Researcher: The target is a thermonuclease family protein from Phenylobacterium sp.

Target sequence: MPSYLGKGKTFSGPVTYVGDADSLCVAVGGRAPENLVEVRVADFYGPEINAPGGRDGKATLERIVKDRHVVCTAGRRSYDRVVATCRLGGVTIGDLMRGAGVEEGGNGR

Starting antibody Fv, numbered sequentially along each chain: VH: QVQLQESGPGLVKPSETLSLTCAVSGYSNLSDYFLGWIRQPPGKGLEWIGSILLSEFTSYNPSLKSRVTISVDTSKNQFSLKLSSVTAADTAVYYCAGKELRYSGFGNWGQGTLVTVSS VL: QSVLTQPPSVSAAPGQKVTISCSGSSSNFGTRLISWYQQLPGTAPKLLIYDNNQRPSGIPDRFSGSKSGTSATLGITGLQTGDEADYYCGTPLSGATFVFGGGTKLEIK

All structures and binding effects here are computed predictions, not experimental findings.

What happens with VL G95->A? This CDR-L3 glycine just grazes target V91, D95 and L96.

Modeller: It is predicted to be severely damaging, and the variant finds no reliable binding pose. The loop may need glycine's flexibility, or lack room for even a methyl group. The starting design remains the parent sequence, which changes only when a variant improves on it.

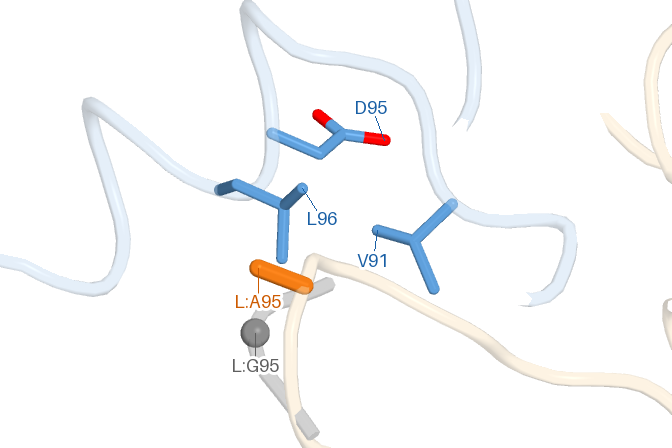
VL G95->A laid onto the earlier pose near target V91, D95 and L96, with the old residue gray, the new one orange and the target blue. These views use one predicted model apiece and draw its polar contacts as dashes; the text counts only contacts that most of the models share.

Researcher: What about VH E56->D with VH L101->Y? E56 forms a salt bridge with target R63, while L101 rests against target R68 and L88 and hydrogen-bonds to G89, backbone to backbone.

Modeller: The pair is predicted to be tolerated, without gain. Both new residues keep those contacts. The shorter acid still reaches R63, and a backbone bond needs no particular side chain.

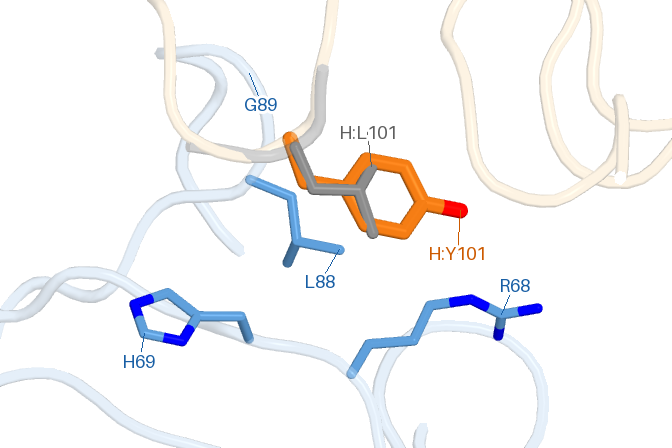
VH L101->Y with target R68, H69, L88 and G89.

Researcher: And VH L101->I with VH Y103->L? Beside L101 in CDR-H3, Y103 brushes target G89 and G90.

Modeller: The modelled interface deteriorates sharply. The pose shifts, I101 lacks the backbone bond to G89, and VH F34 leaves target L88 and G89. The hold on that target loop seems disturbed, though either replacement could be responsible.

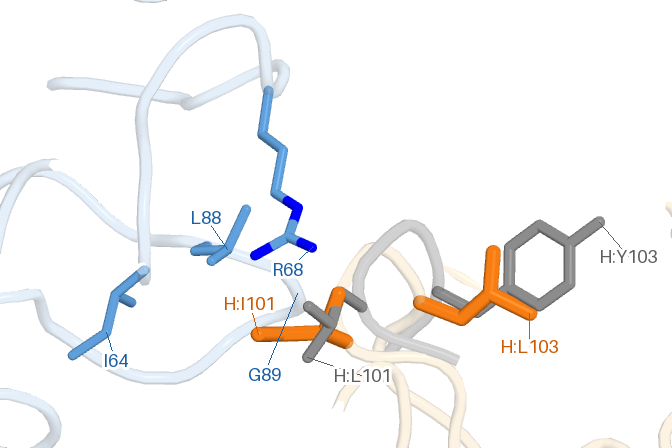
VH L101->I and Y103->L, with the old binder laid onto the new pose, near target I64, R68, L88 and G89.

Researcher: VH F57, in CDR-H2, lies against the target's helical residues I64 and A100. What does F57->I do?

Modeller: The modelled interface holds about level. Isoleucine keeps I64 and trades A100 for target L96, so this greasy patch apparently accepts a hydrophobic side chain without a ring.

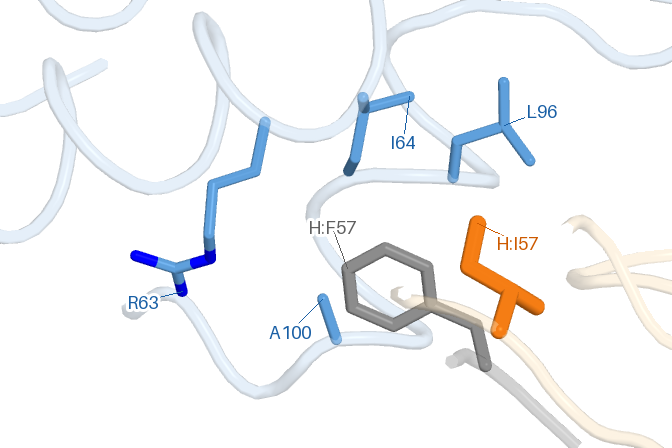
VH F57->I with target R63, I64, L96 and A100.

Researcher: Take VH L54->D with VL P92->A. L54 contacts target I64 and R68, and P92 sits against target G90 and V91.

Modeller: The modelled interface improves, and this becomes the parent sequence. D54 forms a salt bridge with R68, A92 keeps V91, and VH F34 gains target L96. A polar residue may suit the surroundings of position 54 better than leucine, but the two replacements cannot be judged separately.

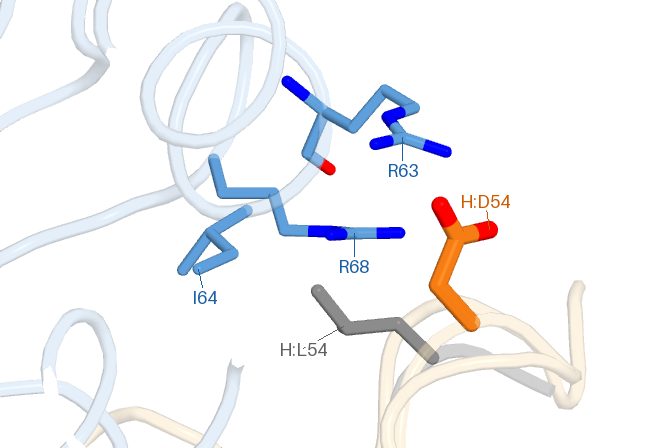
VH L54->D with target R63, I64 and R68.

Researcher: How about VH R102->Y with VL R32->Y? R102 lies against target H69 and hydrogen-bonds to it, while R32 only skims target D95 in this parent sequence.

Modeller: They are predicted to be tolerated, with no advantage. Y102 preserves both interactions with H69, and Y32 makes no lasting contact. Tyrosine can apparently stand in at 102, being likewise large and able to hydrogen-bond.

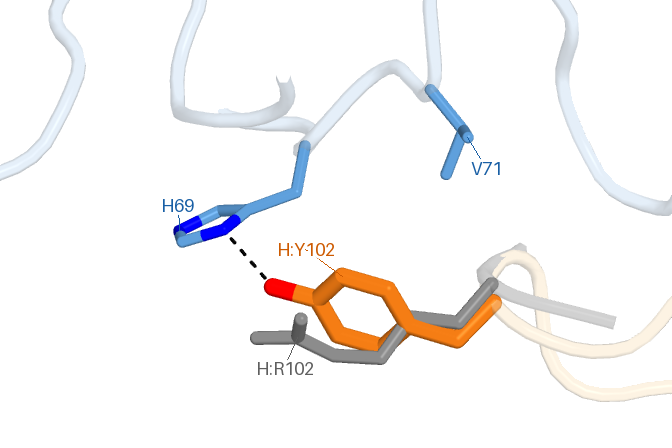
VH R102->Y with target H69 and V71.

Researcher: What of VH S31->D with VL L33->D? The backbone of S31 hydrogen-bonds to target R68, and L33 leans on target R87.

Modeller: Little changes in the prediction. D31 keeps the backbone bond, and D33 adds a salt bridge with R87. That attraction may only repay the cost of drawing charged groups away from water.

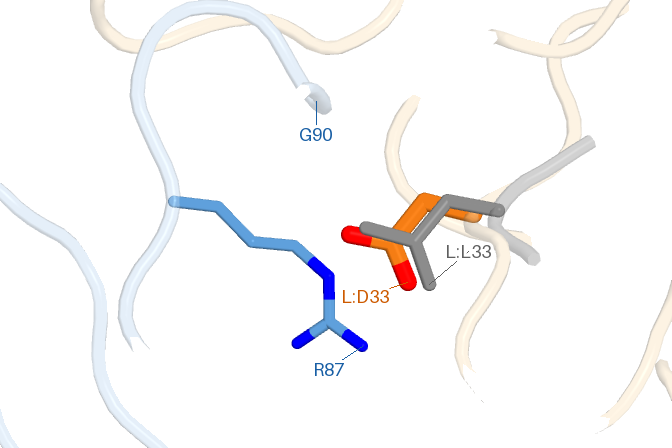
VL L33->D with target R87 and G90.

Researcher: Consider VH D32->Y with VH R102->K. D32 has a salt bridge to target R68, and R102 has its hydrogen bond to target H69.

Modeller: This too is predicted to be tolerated, and the parent sequence stays. Y32 lies against R68 without a salt bridge, and K102 only brushes target H69 and V71. Neither polar link seems indispensable, though the new ring may offset some loss.

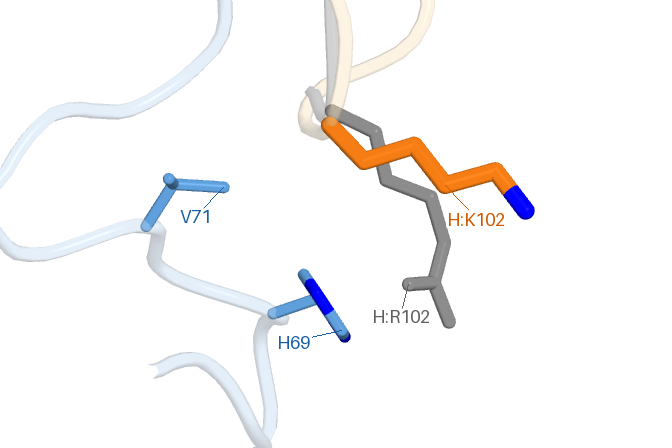
VH R102->K with target H69 and V71.

Researcher: What if VH R102->Y, at target H69, comes with VL L93->P? L93, in CDR-L3, has only faint contact with target D95.

Modeller: That is predicted to be very damaging, and no dependable pose emerges. Since Y102 is tolerated in another variant, suspicion falls on the proline, which restricts the backbone and could distort CDR-L3.

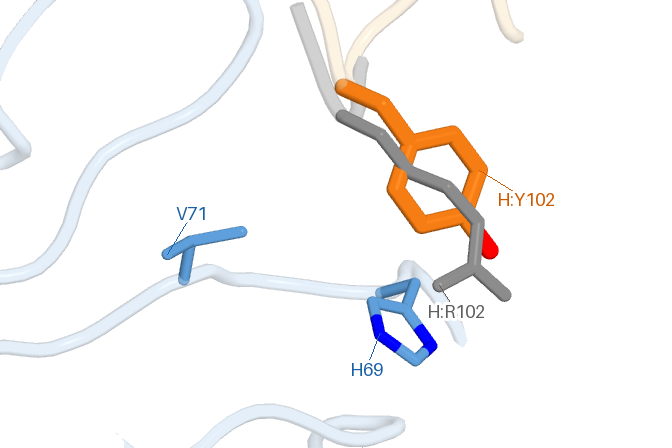
VH R102->Y with target H69 and V71.

Researcher: VH D54 rests against target R68 and forms a salt bridge with it. What does D54->R do alone?

Modeller: The replacement is predicted to be advantageous and enters the parent sequence. R54 hydrogen-bonds to the backbone of target R63 and I64 and still lies against R68, despite their like charges. Arginine is long enough to reach backbone carbonyls on that helix, which may outweigh the repulsion. The aspartate's salt bridge is evidently dispensable.

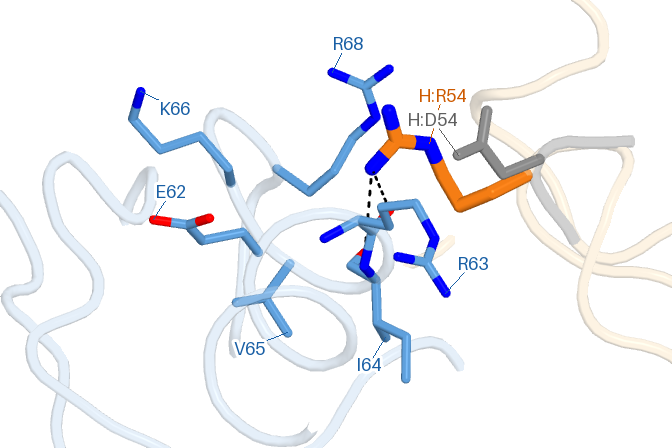
VH D54->R with target R63, I64, R68 and their neighbours.

Researcher: And VH L101->I by itself? The leucine still contacts target R68 and L88, with its backbone bonded to G89.

Modeller: The modelled interface is essentially unchanged, and isoleucine keeps all those contacts. This points to Y103->L, or the combination, as the earlier problem, although the parent sequence now differs.

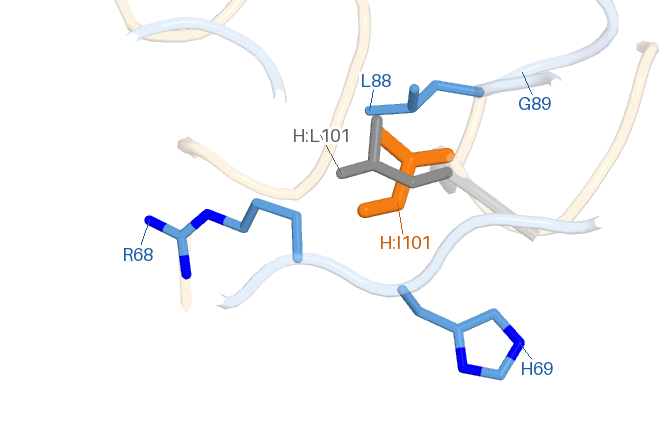
VH L101->I with target R68, H69, L88 and G89.

Researcher: What about VH L53->D with VL G95->V? L53 touches target L96, and G95 lightly meets target D95 and G99.

Modeller: The modelled interface deteriorates badly, and the pose moves. D53 pairs with target R68, while VH D32 loses that salt bridge. V95 presses against target L88 and L96, and VH F34 leaves L88 and G89. As with alanine, a side chain at VL 95 may not fit the original pose, but removing the hydrophobic L53 could also contribute.

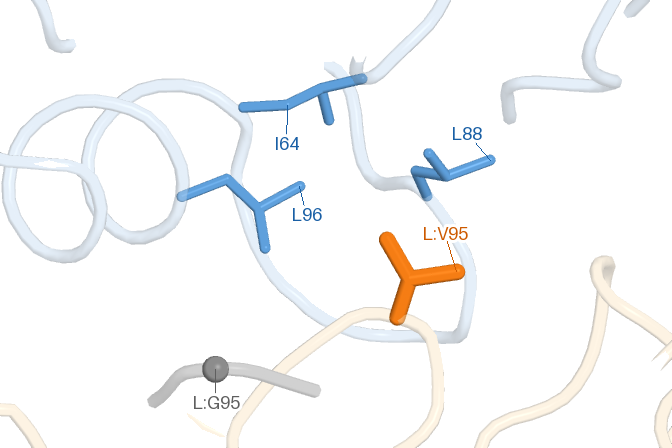
VL G95->V, with the old binder laid onto the new pose, near target I64, L88 and L96.

Researcher: How does VH Y103->F fare with VL S94->P? Y103 grazes target G89 and G90, and S94 grazes target D95.

Modeller: Both are predicted to be tolerated, without improvement, and the same light contacts remain. Position 103 seems not to need its hydroxyl, and CDR-L3 can apparently take a proline at 94.

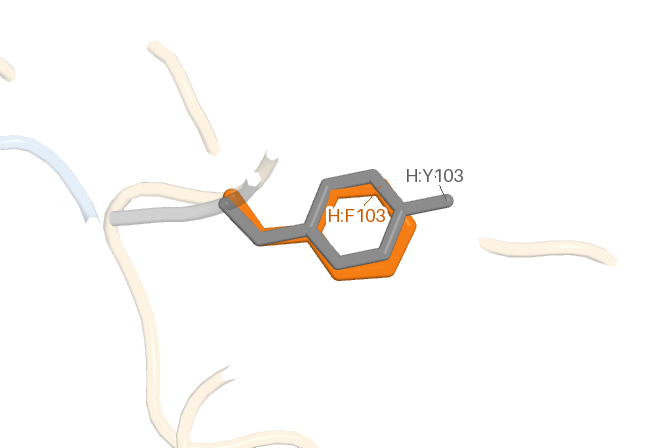
VH Y103->F, with no target residue close enough to be drawn.

Researcher: Take VL R32->Q with VL A96->N. In this parent sequence R32 forms a salt bridge with target D95, and A96 contacts target L96.

Modeller: The modelled interface improves, so both are carried forward. Q32 gives up the salt bridge and just reaches target R87, while N96 settles against target V91. VH F57 gains target L96 and G99, though VH F34 loses L88 and G89. Closer seating on the helix may explain the gain, but neither replacement can be credited alone.

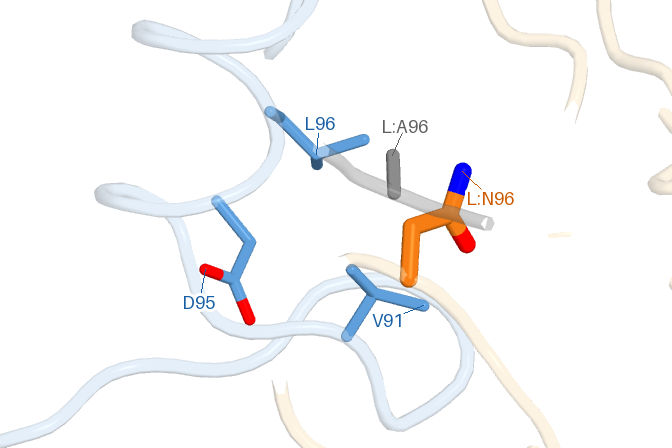
VL A96->N with target V91, D95 and L96.

Researcher: What about VL D51->L with VL L93->P? D51, in CDR-L2, skims target V71, and L93 skims target D95.

Modeller: The pair is predicted to be highly damaging. L51 has no stable contact, P93 still skims D95, and VH F57 loses target L96 and G99. The replaced residues' own contacts explain little. Both variants with P93 fare very poorly, suggesting a loop shape problem, though it is never tested alone.

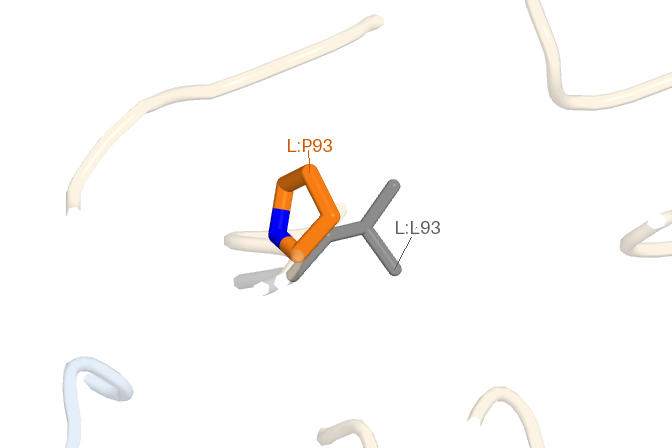
VL L93->P, with no target residue close enough to be drawn.

Researcher: And VH R102->I with VL N96->A? R102 hydrogen-bonds to target H69, and N96 lies against target V91.

Modeller: Here the modelled interface deteriorates. I102 touches H69 but cannot hydrogen-bond through its side chain, A96 keeps only faint contacts, and VH F57 again loses target L96 and G99. Lysine at 102 also lacks that bond yet is tolerated, so losing N96 may matter more, though this variant cannot settle it.

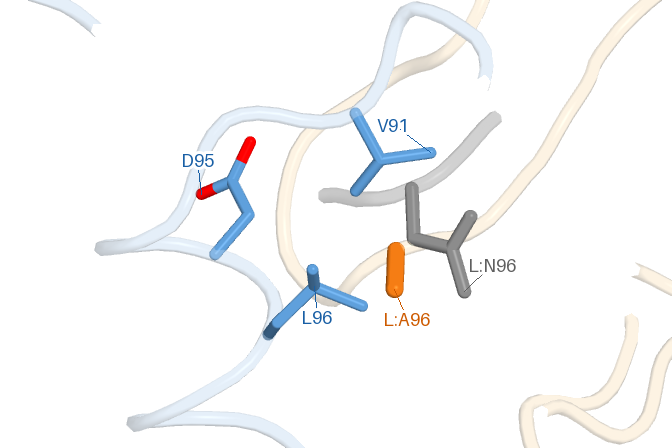
VL N96->A with target V91, D95 and L96.

Researcher: VL A92 sits against target G90 and V91. What does A92->W do?

Modeller: It is predicted to be strongly damaging. Tryptophan keeps both contacts and adds a hydrogen bond to the backbone of target G89, while VH F57 loses target L96. Proline and alanine both fit here, so the bulky ring probably crowds the interface despite its extra bond.

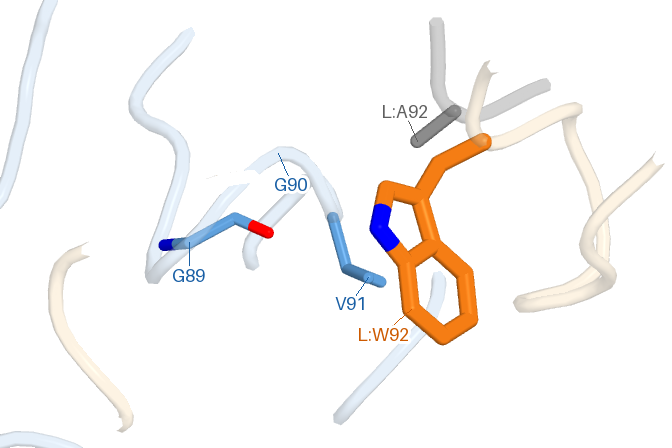
VL A92->W with target G89, G90 and V91.

Researcher: What of VH E56->W with VH Y103->I? E56 has its salt bridge to target R63, and Y103 brushes target G89 and G90.

Modeller: The modelled interface deteriorates. W56 abandons R63 for target G99 and A100, and VH F57 loses I64 and A100, as though displaced. I103 keeps its light contacts, but both variants lacking a ring at 103 do poorly, so either replacement may contribute.

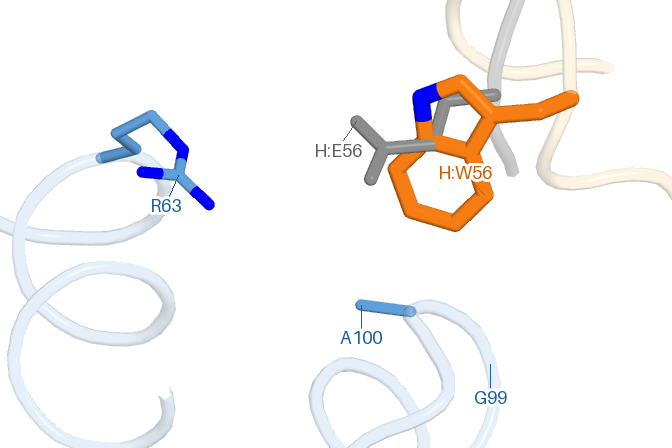
VH E56->W with target R63, G99 and A100.

Researcher: Which design comes out best, and what does this target want?

Modeller: The best carries VH L54->R with VL R32->Q, P92->A and A96->N. Its modelled interface is confident and far better than the starting one.

Final sequence: VH: QVQLQESGPGLVKPSETLSLTCAVSGYSNLSDYFLGWIRQPPGKGLEWIGSILRSEFTSYNPSLKSRVTISVDTSKNQFSLKLSSVTAADTAVYYCAGKELRYSGFGNWGQGTLVTVSS VL: QSVLTQPPSVSAAPGQKVTISCSGSSSNFGTQLISWYQQLPGTAPKLLIYDNNQRPSGIPDRFSGSKSGTSATLGITGLQTGDEADYYCGTALSGNTFVFGGGTKLEIK

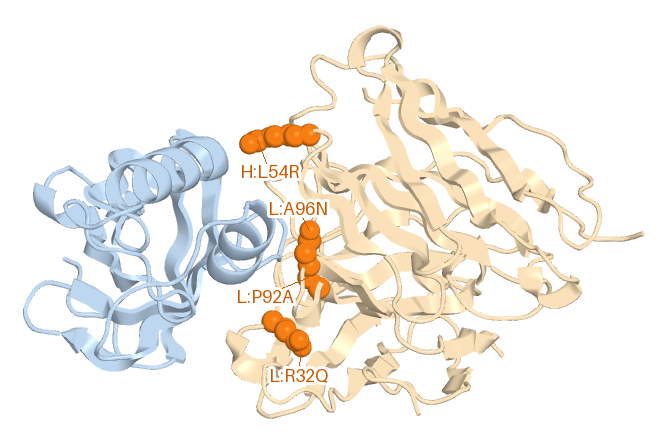
The final complex, with the target pale blue, the binder pale orange and side chains that differ from the start as orange spheres.

On the target's helices, the predictions favor a hydrophobic VH 57 against I64, L96, G99 and A100, an acid at VH 56 for R63, and arginine at VH 54 reaching the R63 backbone. Along its strands, VH D32 meets R68, VH R102 meets H69, and VL T31 and L33 hold R87. Tyrosine is accepted at VH 32 and 102.

At the target's L88 to V91 loop, they favor a hydrophobic VH 101 that keeps its backbone bond to G89, supported by VH K99, and probably a ring at VH 103. VH F34, a small VL 92 and VL N96 meet V91. VL 95 is best left as glycine, and glutamine is acceptable at VL 32.

The predictions argue against bulk at VL 92, any side chain at VL 95 and, less certainly, proline at VL 93 or tryptophan at VH 56. They favor preserving the fit of the loops over adding salt bridges or hydrogen bonds for their own sake.